# Substitutions in a nanobody against bacterial acyl carrier protein

Target, bacterial acyl carrier protein: MPHNPGQIFELLVQHTREVIPELEAHEFIPADSLKALGANSMDRADIIMMTMSAISLRCALIDLARAGNMGELAALMHEKLAHA

Starting nanobody, numbered sequentially along the chain: EVQLVESGGGLVQPGGSLRLSCAASRFTFSSYLMYWVRQAPGKGLEWVSEIFPRSGLKGYPDSVKGRFTISRDNAKNTLYLQMNSLRPEDTAVYYCAAYGAGIDDDGKVTQENYRGQGTLVTVSS

Folding the sequences together gives this model.
């Protein structure tokens, strides 16, 4: 499997900056929450879907949407890839 | 109600090109992930291309990468698919589709999915 949780976290960061350019200079940490960083409901869906596309993960948004922060989200995506 | 109307399909020789258009109405076009799927005779639906609403990022499967280009014009509420170097295996009904999703503060997902009636592309000698 080519994507570990750290690599997925970096993709989440990359896509967050693309969707919310105001965060370009923000130093992201795993405890960051997309909601707390100012992502609205559509931004959060976009960031997740862009990241899923980048790692070739195909799962329902509902399976990922309950992660409480970006680190948990990356770990959950990694787990879903292992069971794809 | 949401409307997606495809056009531009037809008969073309292998190696040829076609440009598909999709006129969208009755929703906020600029906020939706727009995409194309196709269904070849006797086959299931295959995702062909996507373009994200805010970032404008584009996605393609390996089967069409480098030959197909998706684009959108938000001022005209129109989605396009430029198809170059067409092959007989590209023969299919092509559907324009729209996907809108949101994830609220409690983690609830809302989503809407719309698809047009399709336009036939036939690639044959």
């Amino acid at each position: 499997m080519p994507h570990n949780p750290g690599q997925i976290f970096e993709l989440l960061v990359q896509h967050t900056r693309e969707v919310i350019p105001e965060l370009e200079a923000h130093e992201f940490i795993p405890a960051d929450s997309l909601k707390a960083l100012g992502a609205n409901s559509m931004d959060r869906a976009d960031i997740i879907m862009m990241t899923m596309s980048a790692i070739s993960l195909r799962c329902a948004l509902i399976d990922l949407a309950r992660a409480g922060n970006m680190g948990e989200l990356a770990a959950l995506m990694h787990e879903k890839l292992a069971h794809a | 109600e949401v409307q997606l109307v495809e056009s531009g399909g037809g008969l073309v020789q292998p190696g040829g090109s076609l440009r598909l258009s999709c006129a969208a109405s009755r929703f906020t076009f600029s906020s939706y992930l727009m995409y194309w799927v196709r269904q070849a005779p006797g086959k299931g639906l295959e995702w062909v291309s996507e373009i994200f609403p805010r970032s404008g990022l584009k996605g393609y499967p390996d089967s069409v990468k480098g030959r197909f280009t998706i684009s959108r014009d938000n001022a005209k509420n129109t989605l396009y698919l430029q198809m170059n170097s067409l092959r007989p295996e590209d023969t299919a009904v092509y559907y324009c589709a729209a996907y809108g999703a949101g994830i609220d503060d409690d983690g609830k997902v809302t989503q809407e999915n719309y698809r047009g009636q399709g336009t036939l592309v036939t690639v044959s000698s």

All structures and effects on binding described here were computed, and none was measured in an experiment.

## Step 1: S31N and S55V

Binder Ser31 in CDR1 had no consistent target contact, and Ser55 in CDR2 only grazed target Glu18 and Met50. Together the substitutions were predicted to strengthen binding, and this variant became the working design. Asn31 rested against target Met42, and Val55 against Glu18, Val19 and Met50. The added packing may have helped, but neither substitution could be credited alone.

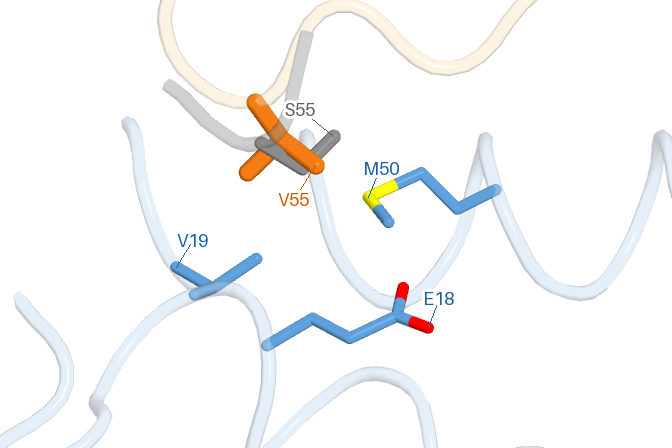
S55V beside target Glu18, Val19 and Met50, with the old side chain gray, the new one orange and target residues blue. Throughout, dashed lines are the polar contacts of just the one model drawn; only those that persist from model to model count as bonds in the text.

## Step 2: F52M

Phe52 in CDR2 lay against target Met49, Met50 and Ser53. Methionine was predicted to weaken binding greatly and was not kept. No reliable complex emerged. A flexible chain probably could not replace the ring's broad face over the two target methionines.

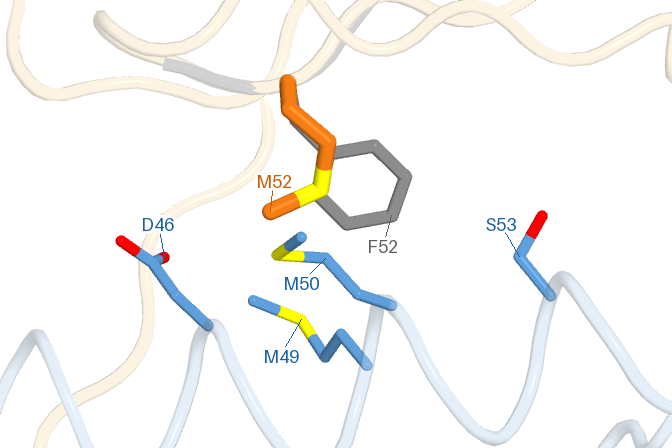
F52M laid onto the earlier design's pose, with target Asp46, Met49, Met50 and Ser53.

## Step 3: V55M and D105E

Binder Val55 contacted target Glu18, Val19 and Met50, while Asp105 in CDR3 touched target Lys35 and formed a salt bridge with Arg44. Predicted binding weakened sharply, and the pair was dropped. The binder could not be placed with confidence. Both side chains grew longer, so either may have disturbed the fit.

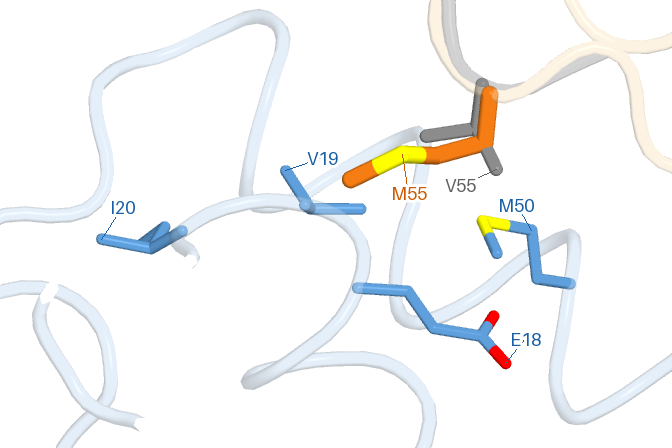
V55M laid onto the earlier design's pose, with target Glu18, Val19, Ile20 and Met50.

## Step 4: L33T

Leu33 in CDR1 had no persistent partner on the target. Threonine was predicted to weaken binding, so leucine stayed. Thr33 just brushed target Met49, and binder Val55 lost contact with target Val19. A shorter, more polar residue may have suited the surroundings of Met49 less well.

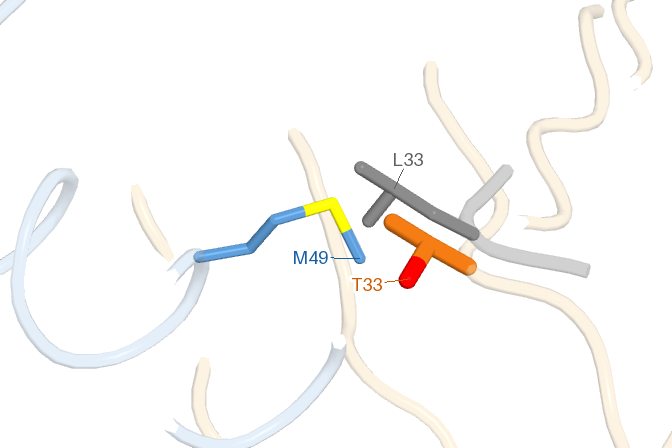
L33T beside target Met49.

## Step 5: P53S and V109P

Pro53 in CDR2 lightly touched target Asp46, and Val109 in CDR3 sat against target Leu61 and Ile62. The pair was set aside after a large predicted weakening of binding. Its placement was uncertain. Removing one proline and adding another could have reshaped either loop.

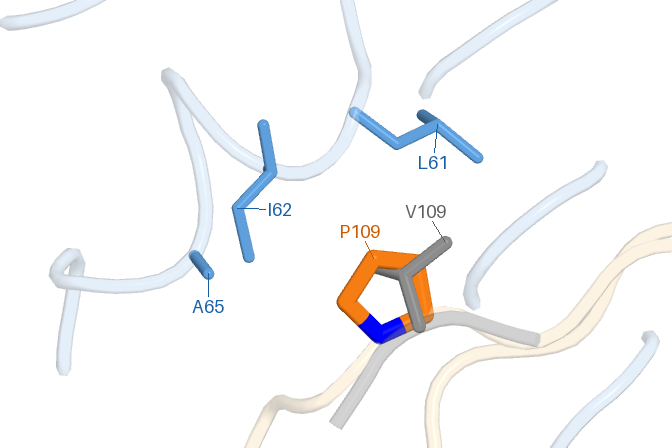
V109P beside target Leu61, Ile62 and Ala65.

## Step 6: Y99L

Tyr99 in CDR3 leaned on target Met49. With leucine, binding was predicted to weaken severely, and tyrosine was retained. Leu99 still reached Met49, now joined by binder Leu33, so the contacts did not explain the loss.

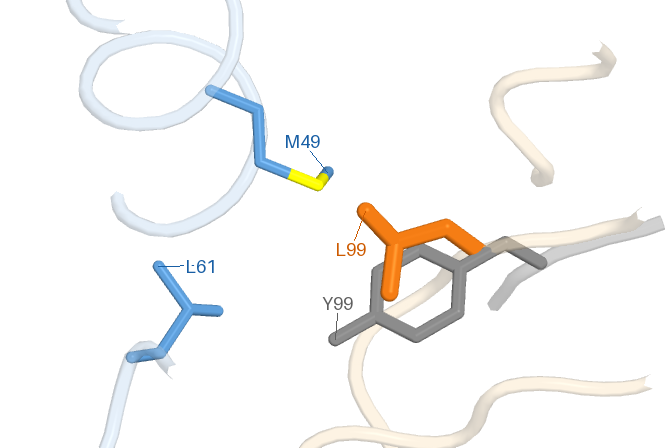
Y99L beside target Met49 and Leu61.

## Step 7: A101V

Ala101 in CDR3 made glancing contact with target Met42, Ala45, Met49 and Leu61. Valine was predicted to weaken binding greatly and was discarded. There was no dependable model of the complex, but a position so closely surrounded may have lacked room for a branched side chain.

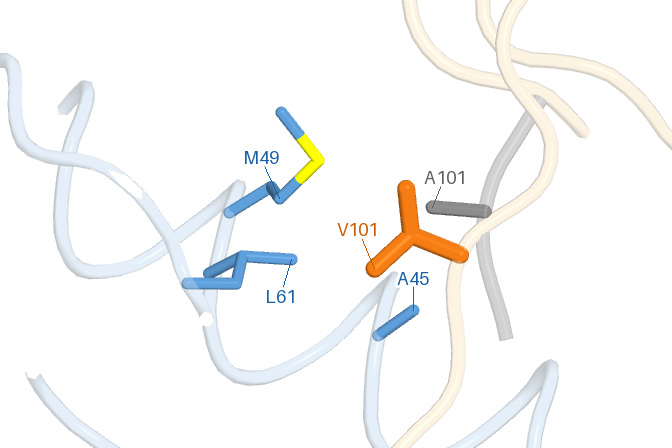
A101V beside target Ala45, Met49 and Leu61.

## Step 8: G100F

Gly100 in CDR3 made no stable contact with the target. Phenylalanine was predicted to strengthen binding and entered the working design. Its ring settled against target Met42, and binder Arg54 regained a salt bridge to target Asp43 that had been lost in step 1. Covering more of the nonpolar methionine was the likely benefit.

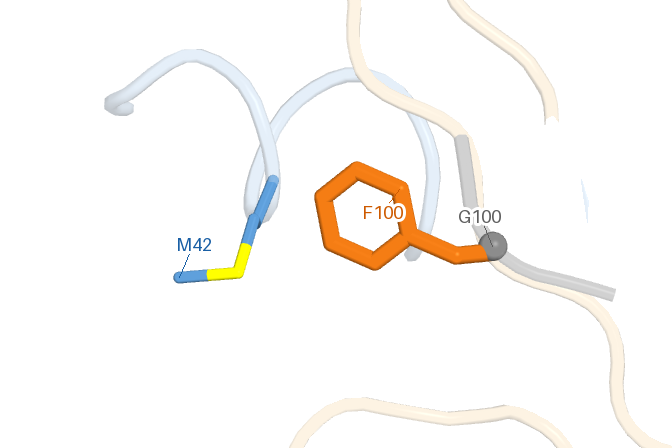
G100F beside target Met42.

## Step 9: I103F

Ile103 in CDR3 hydrogen-bonded through its backbone to target Ser41 and Arg44, and packed against Arg44, Ala45, Leu61 and Ala65. Predicted binding was far weaker with phenylalanine, which was not adopted. Phe103 kept all those contacts and added target Ile48, so the contacts offered no explanation. The bulkier ring may have fitted only with strain.

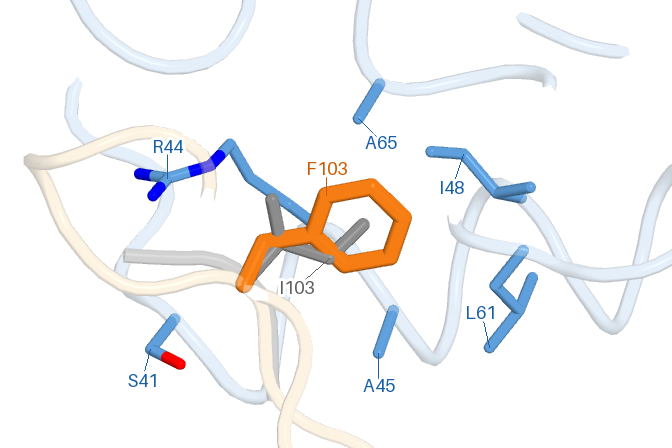
I103F among target Ser41, Arg44, Ala45, Ile48, Leu61 and Ala65.

## Step 10: P53Y

Binder Pro53 only skimmed target Asp46. Tyrosine was predicted to weaken binding, and proline remained. Tyr53 contacted target Met42 and hydrogen-bonded to Asp46, while binder Arg54 replaced Val55 against target Val19. Proline's restraint on the loop may have been worth more than the new contacts.

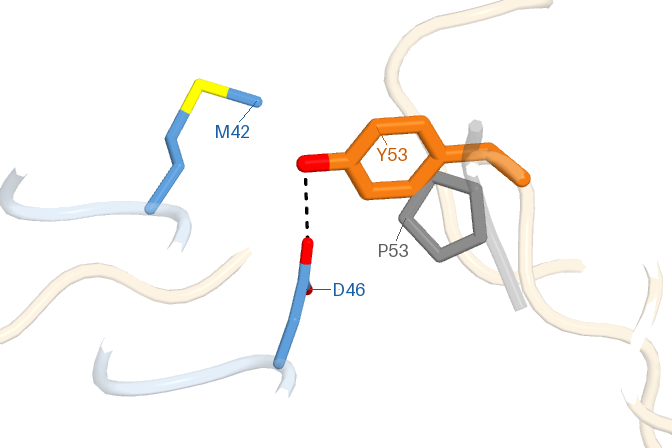
P53Y beside target Met42 and Asp46.

## Step 11: I103N and D105W

Binder Ile103 engaged target Ser41, Arg44, Ala45, Leu61 and Ala65, and binder Asp105 met target Lys35 and Arg44. The combination was predicted to weaken binding drastically and went no further. No convincing arrangement was found. Placing a polar amide on a nonpolar patch and removing the charge that paired with Arg44 were both plausible causes.

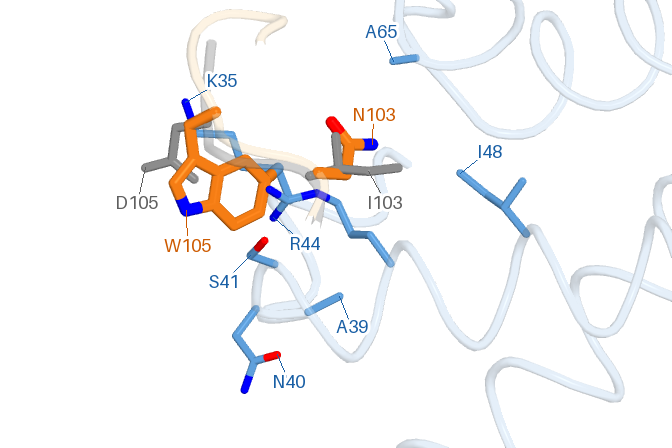
I103N and D105W near target Lys35, Ser41, Arg44, Ile48 and Ala65.

## Step 12: V109W

Binder Val109 touched target Leu61 and Ile62. Tryptophan weakened predicted binding by a wide margin, leaving the working design as it was. The bound position was unresolved, and the indole was probably too large for this site.

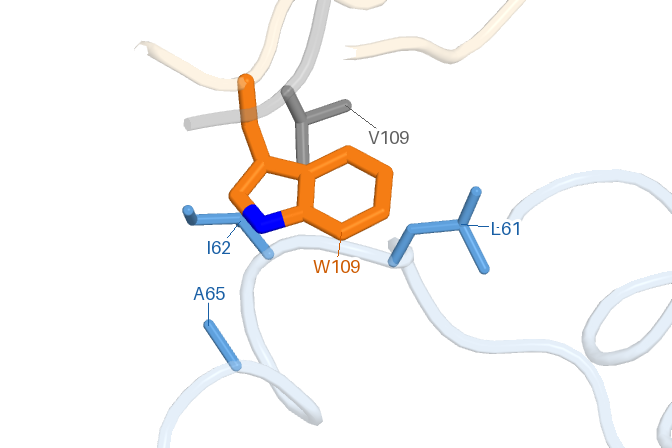
V109W beside target Leu61, Ile62 and Ala65.

## Step 13: V55S

Binder Val55 spanned target Glu18, Val19 and Met50. Restoring serine was predicted to leave binding about unchanged, and valine stayed in the working design. Ser55 contacted only Met50, so valine's wider reach apparently added little here. This hinted that Asn31 had mattered more in step 1, although it was never tested alone.

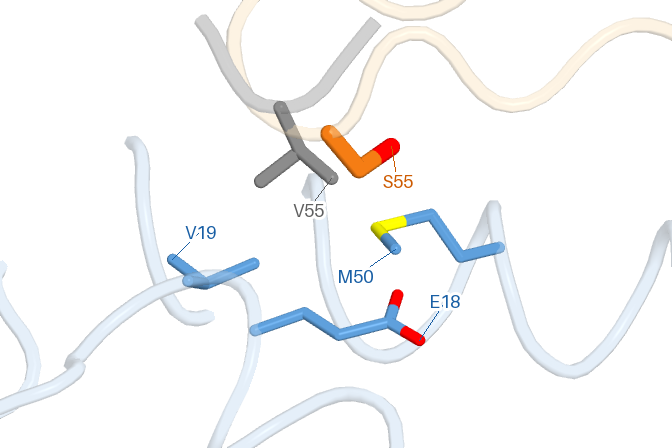
V55S beside target Glu18, Val19 and Met50.

## Step 14: F52Y and A101L

Binder Phe52 covered target Met49, Met50 and Ser53, and binder Ala101 by now also rested on Met49. Binding was predicted to weaken greatly, so neither substitution was kept. The modelled complex was unreliable. Crowding at position 101 would agree with step 7, but the added hydroxyl at position 52 could also have contributed.

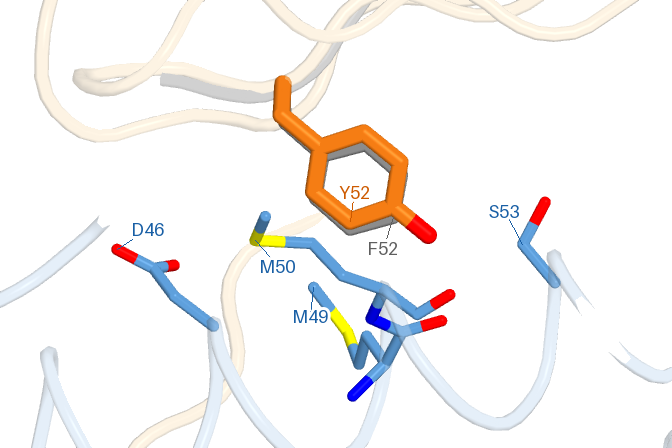
F52Y beside target Asp46, Met49, Met50 and Ser53.

## Step 15: F52R and V55G

Binder Phe52 lay over target Met49, Met50 and Ser53, and binder Val55 over target Glu18, Val19 and Met50. A steep weakening of predicted binding ruled out the pair. Arg52 formed a salt bridge with target Asp46, binder Arg54 lost its own bridge to that residue, and Gly55 had no lasting contact. The hydrogen bond from binder Glu50 to target Ser53 also disappeared. The variant seemed to have given up nonpolar packing merely to exchange one salt bridge for another.

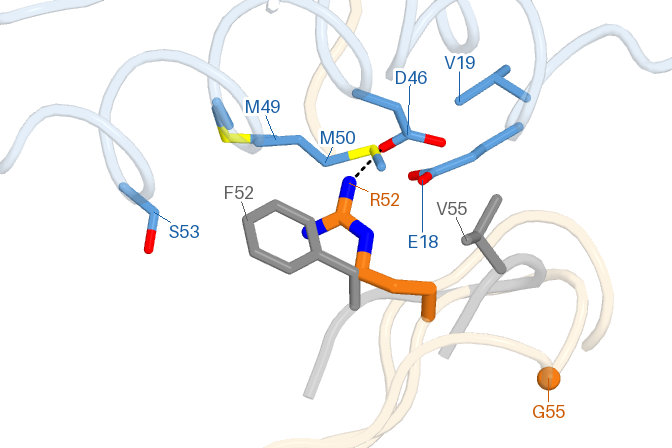
F52R and V55G near target Glu18, Val19, Asp46, Met49, Met50 and Ser53.

## Step 16: V109L

Binder Val109 sat against target Leu61 and Ile62. Leucine was predicted to strengthen binding and was carried forward. It kept the same partners, while binder Leu33 gained contact with target Met49 and binder Arg54 with target Met42. Arg54 lost its bridge to target Asp43, and binder Ala101 its packing against Met49. A modestly longer aliphatic chain probably filled the space better without the bulk of tryptophan.

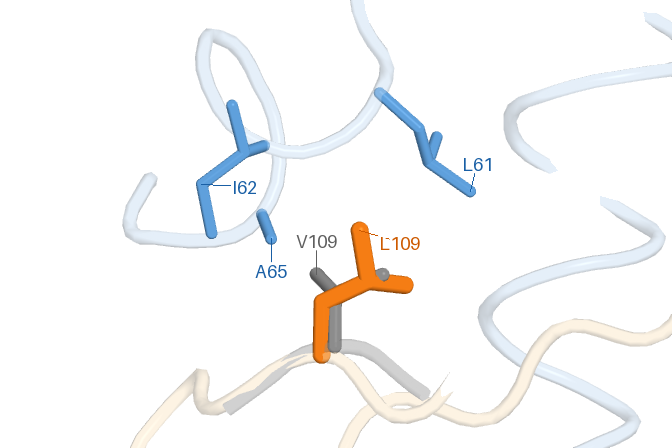
V109L beside target Leu61, Ile62 and Ala65.

## Step 17: L33V

Binder Leu33 now rested on target Met49. Shortening it to valine was predicted to weaken binding, so leucine was kept. Val33 still touched Met49, but binder Arg54 lost target Met42 and binder Ile103 lost target Leu61. Taken with step 4, this suggested that leucine's length or shape mattered, beyond simply being nonpolar.

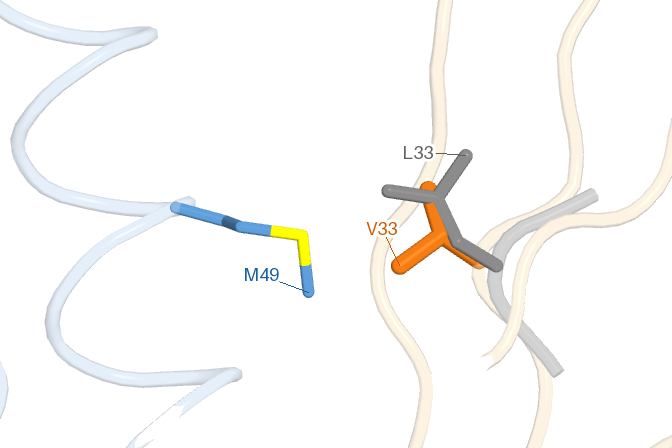
L33V beside target Met49.

## Step 18: I103L

Binder Ile103 held target Ser41 and Arg44 through backbone hydrogen bonds and lay against Arg44, Leu61 and Ala65. Its isomer leucine was predicted to weaken binding greatly and was rejected. Leu103 made no sustained target contact. As with phenylalanine, losing the branch next to the backbone may have spoiled the loop's fit.

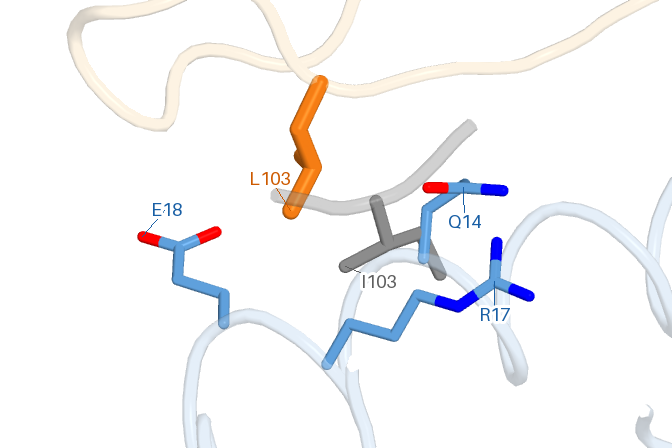
I103L with the old binder laid onto the new pose, showing target Gln14, Arg17 and Glu18.

## Step 19: G102A

Gly102 in CDR3 grazed target Ser41 and Ala45. Predicted binding strengthened with alanine, which joined the working design. Ala102 packed against Ser41, while binder Ile103 stopped packing against target Arg44 but kept its hydrogen bond to it. The methyl group may have filled a small gap or steadied the loop.

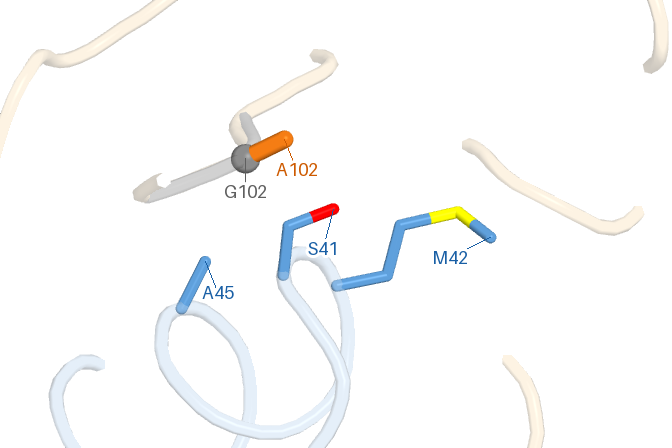
G102A beside target Ser41, Met42 and Ala45.

## The design with S31N, S55V, G100F, G102A and V109L

The working design after step 19 was the best overall. It was predicted to bind far more strongly than the starting nanobody, and its interface was modelled with confidence.

Final sequence: EVQLVESGGGLVQPGGSLRLSCAASRFTFSNYLMYWVRQAPGKGLEWVSEIFPRVGLKGYPDSVKGRFTISRDNAKNTLYLQMNSLRPEDTAVYYCAAYFAAIDDDGKLTQENYRGQGTLVTVSS

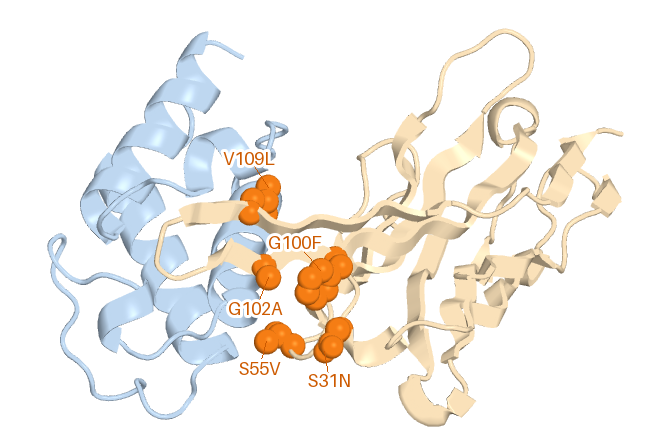
The whole final complex, with the target pale blue, the binder pale orange and side chains that differ from the start as orange spheres.

## What this target wants from a binder

The predictions favored nonpolar cover for the target's methionines. Binder Leu33, Phe52 and Tyr99 covered Met49, with leucine preferred at 33 and aromatic rings at 52 and 99. Binder Phe52, Val55 and Leu57 covered Met50, although position 55 tolerated serine. Target Met42 favored a ring at binder position 100, alongside Asn31 and Arg54.

In CDR3, the predictions favored closely matched aliphatic shapes: Ala102 against target Ser41, Ile103 against target Leu61 and Ala65, and Leu109 against target Leu61 and Ile62.

The best model also kept salt bridges from binder Arg54 to target Asp46 and from binder Asp105 to target Arg44. Hydrogen bonds joined binder Glu50 to target Ser53, and the CDR3 backbone to target Ser41 and Arg44. The separate value of these polar contacts was not tested.

The predictions disfavored enlarging binder Ala101, placing tryptophan at 109, shortening Leu33, and replacing Phe52, Pro53, Tyr99 or Ile103. Neither similar chemistry nor additional contacts ensured stronger predicted binding.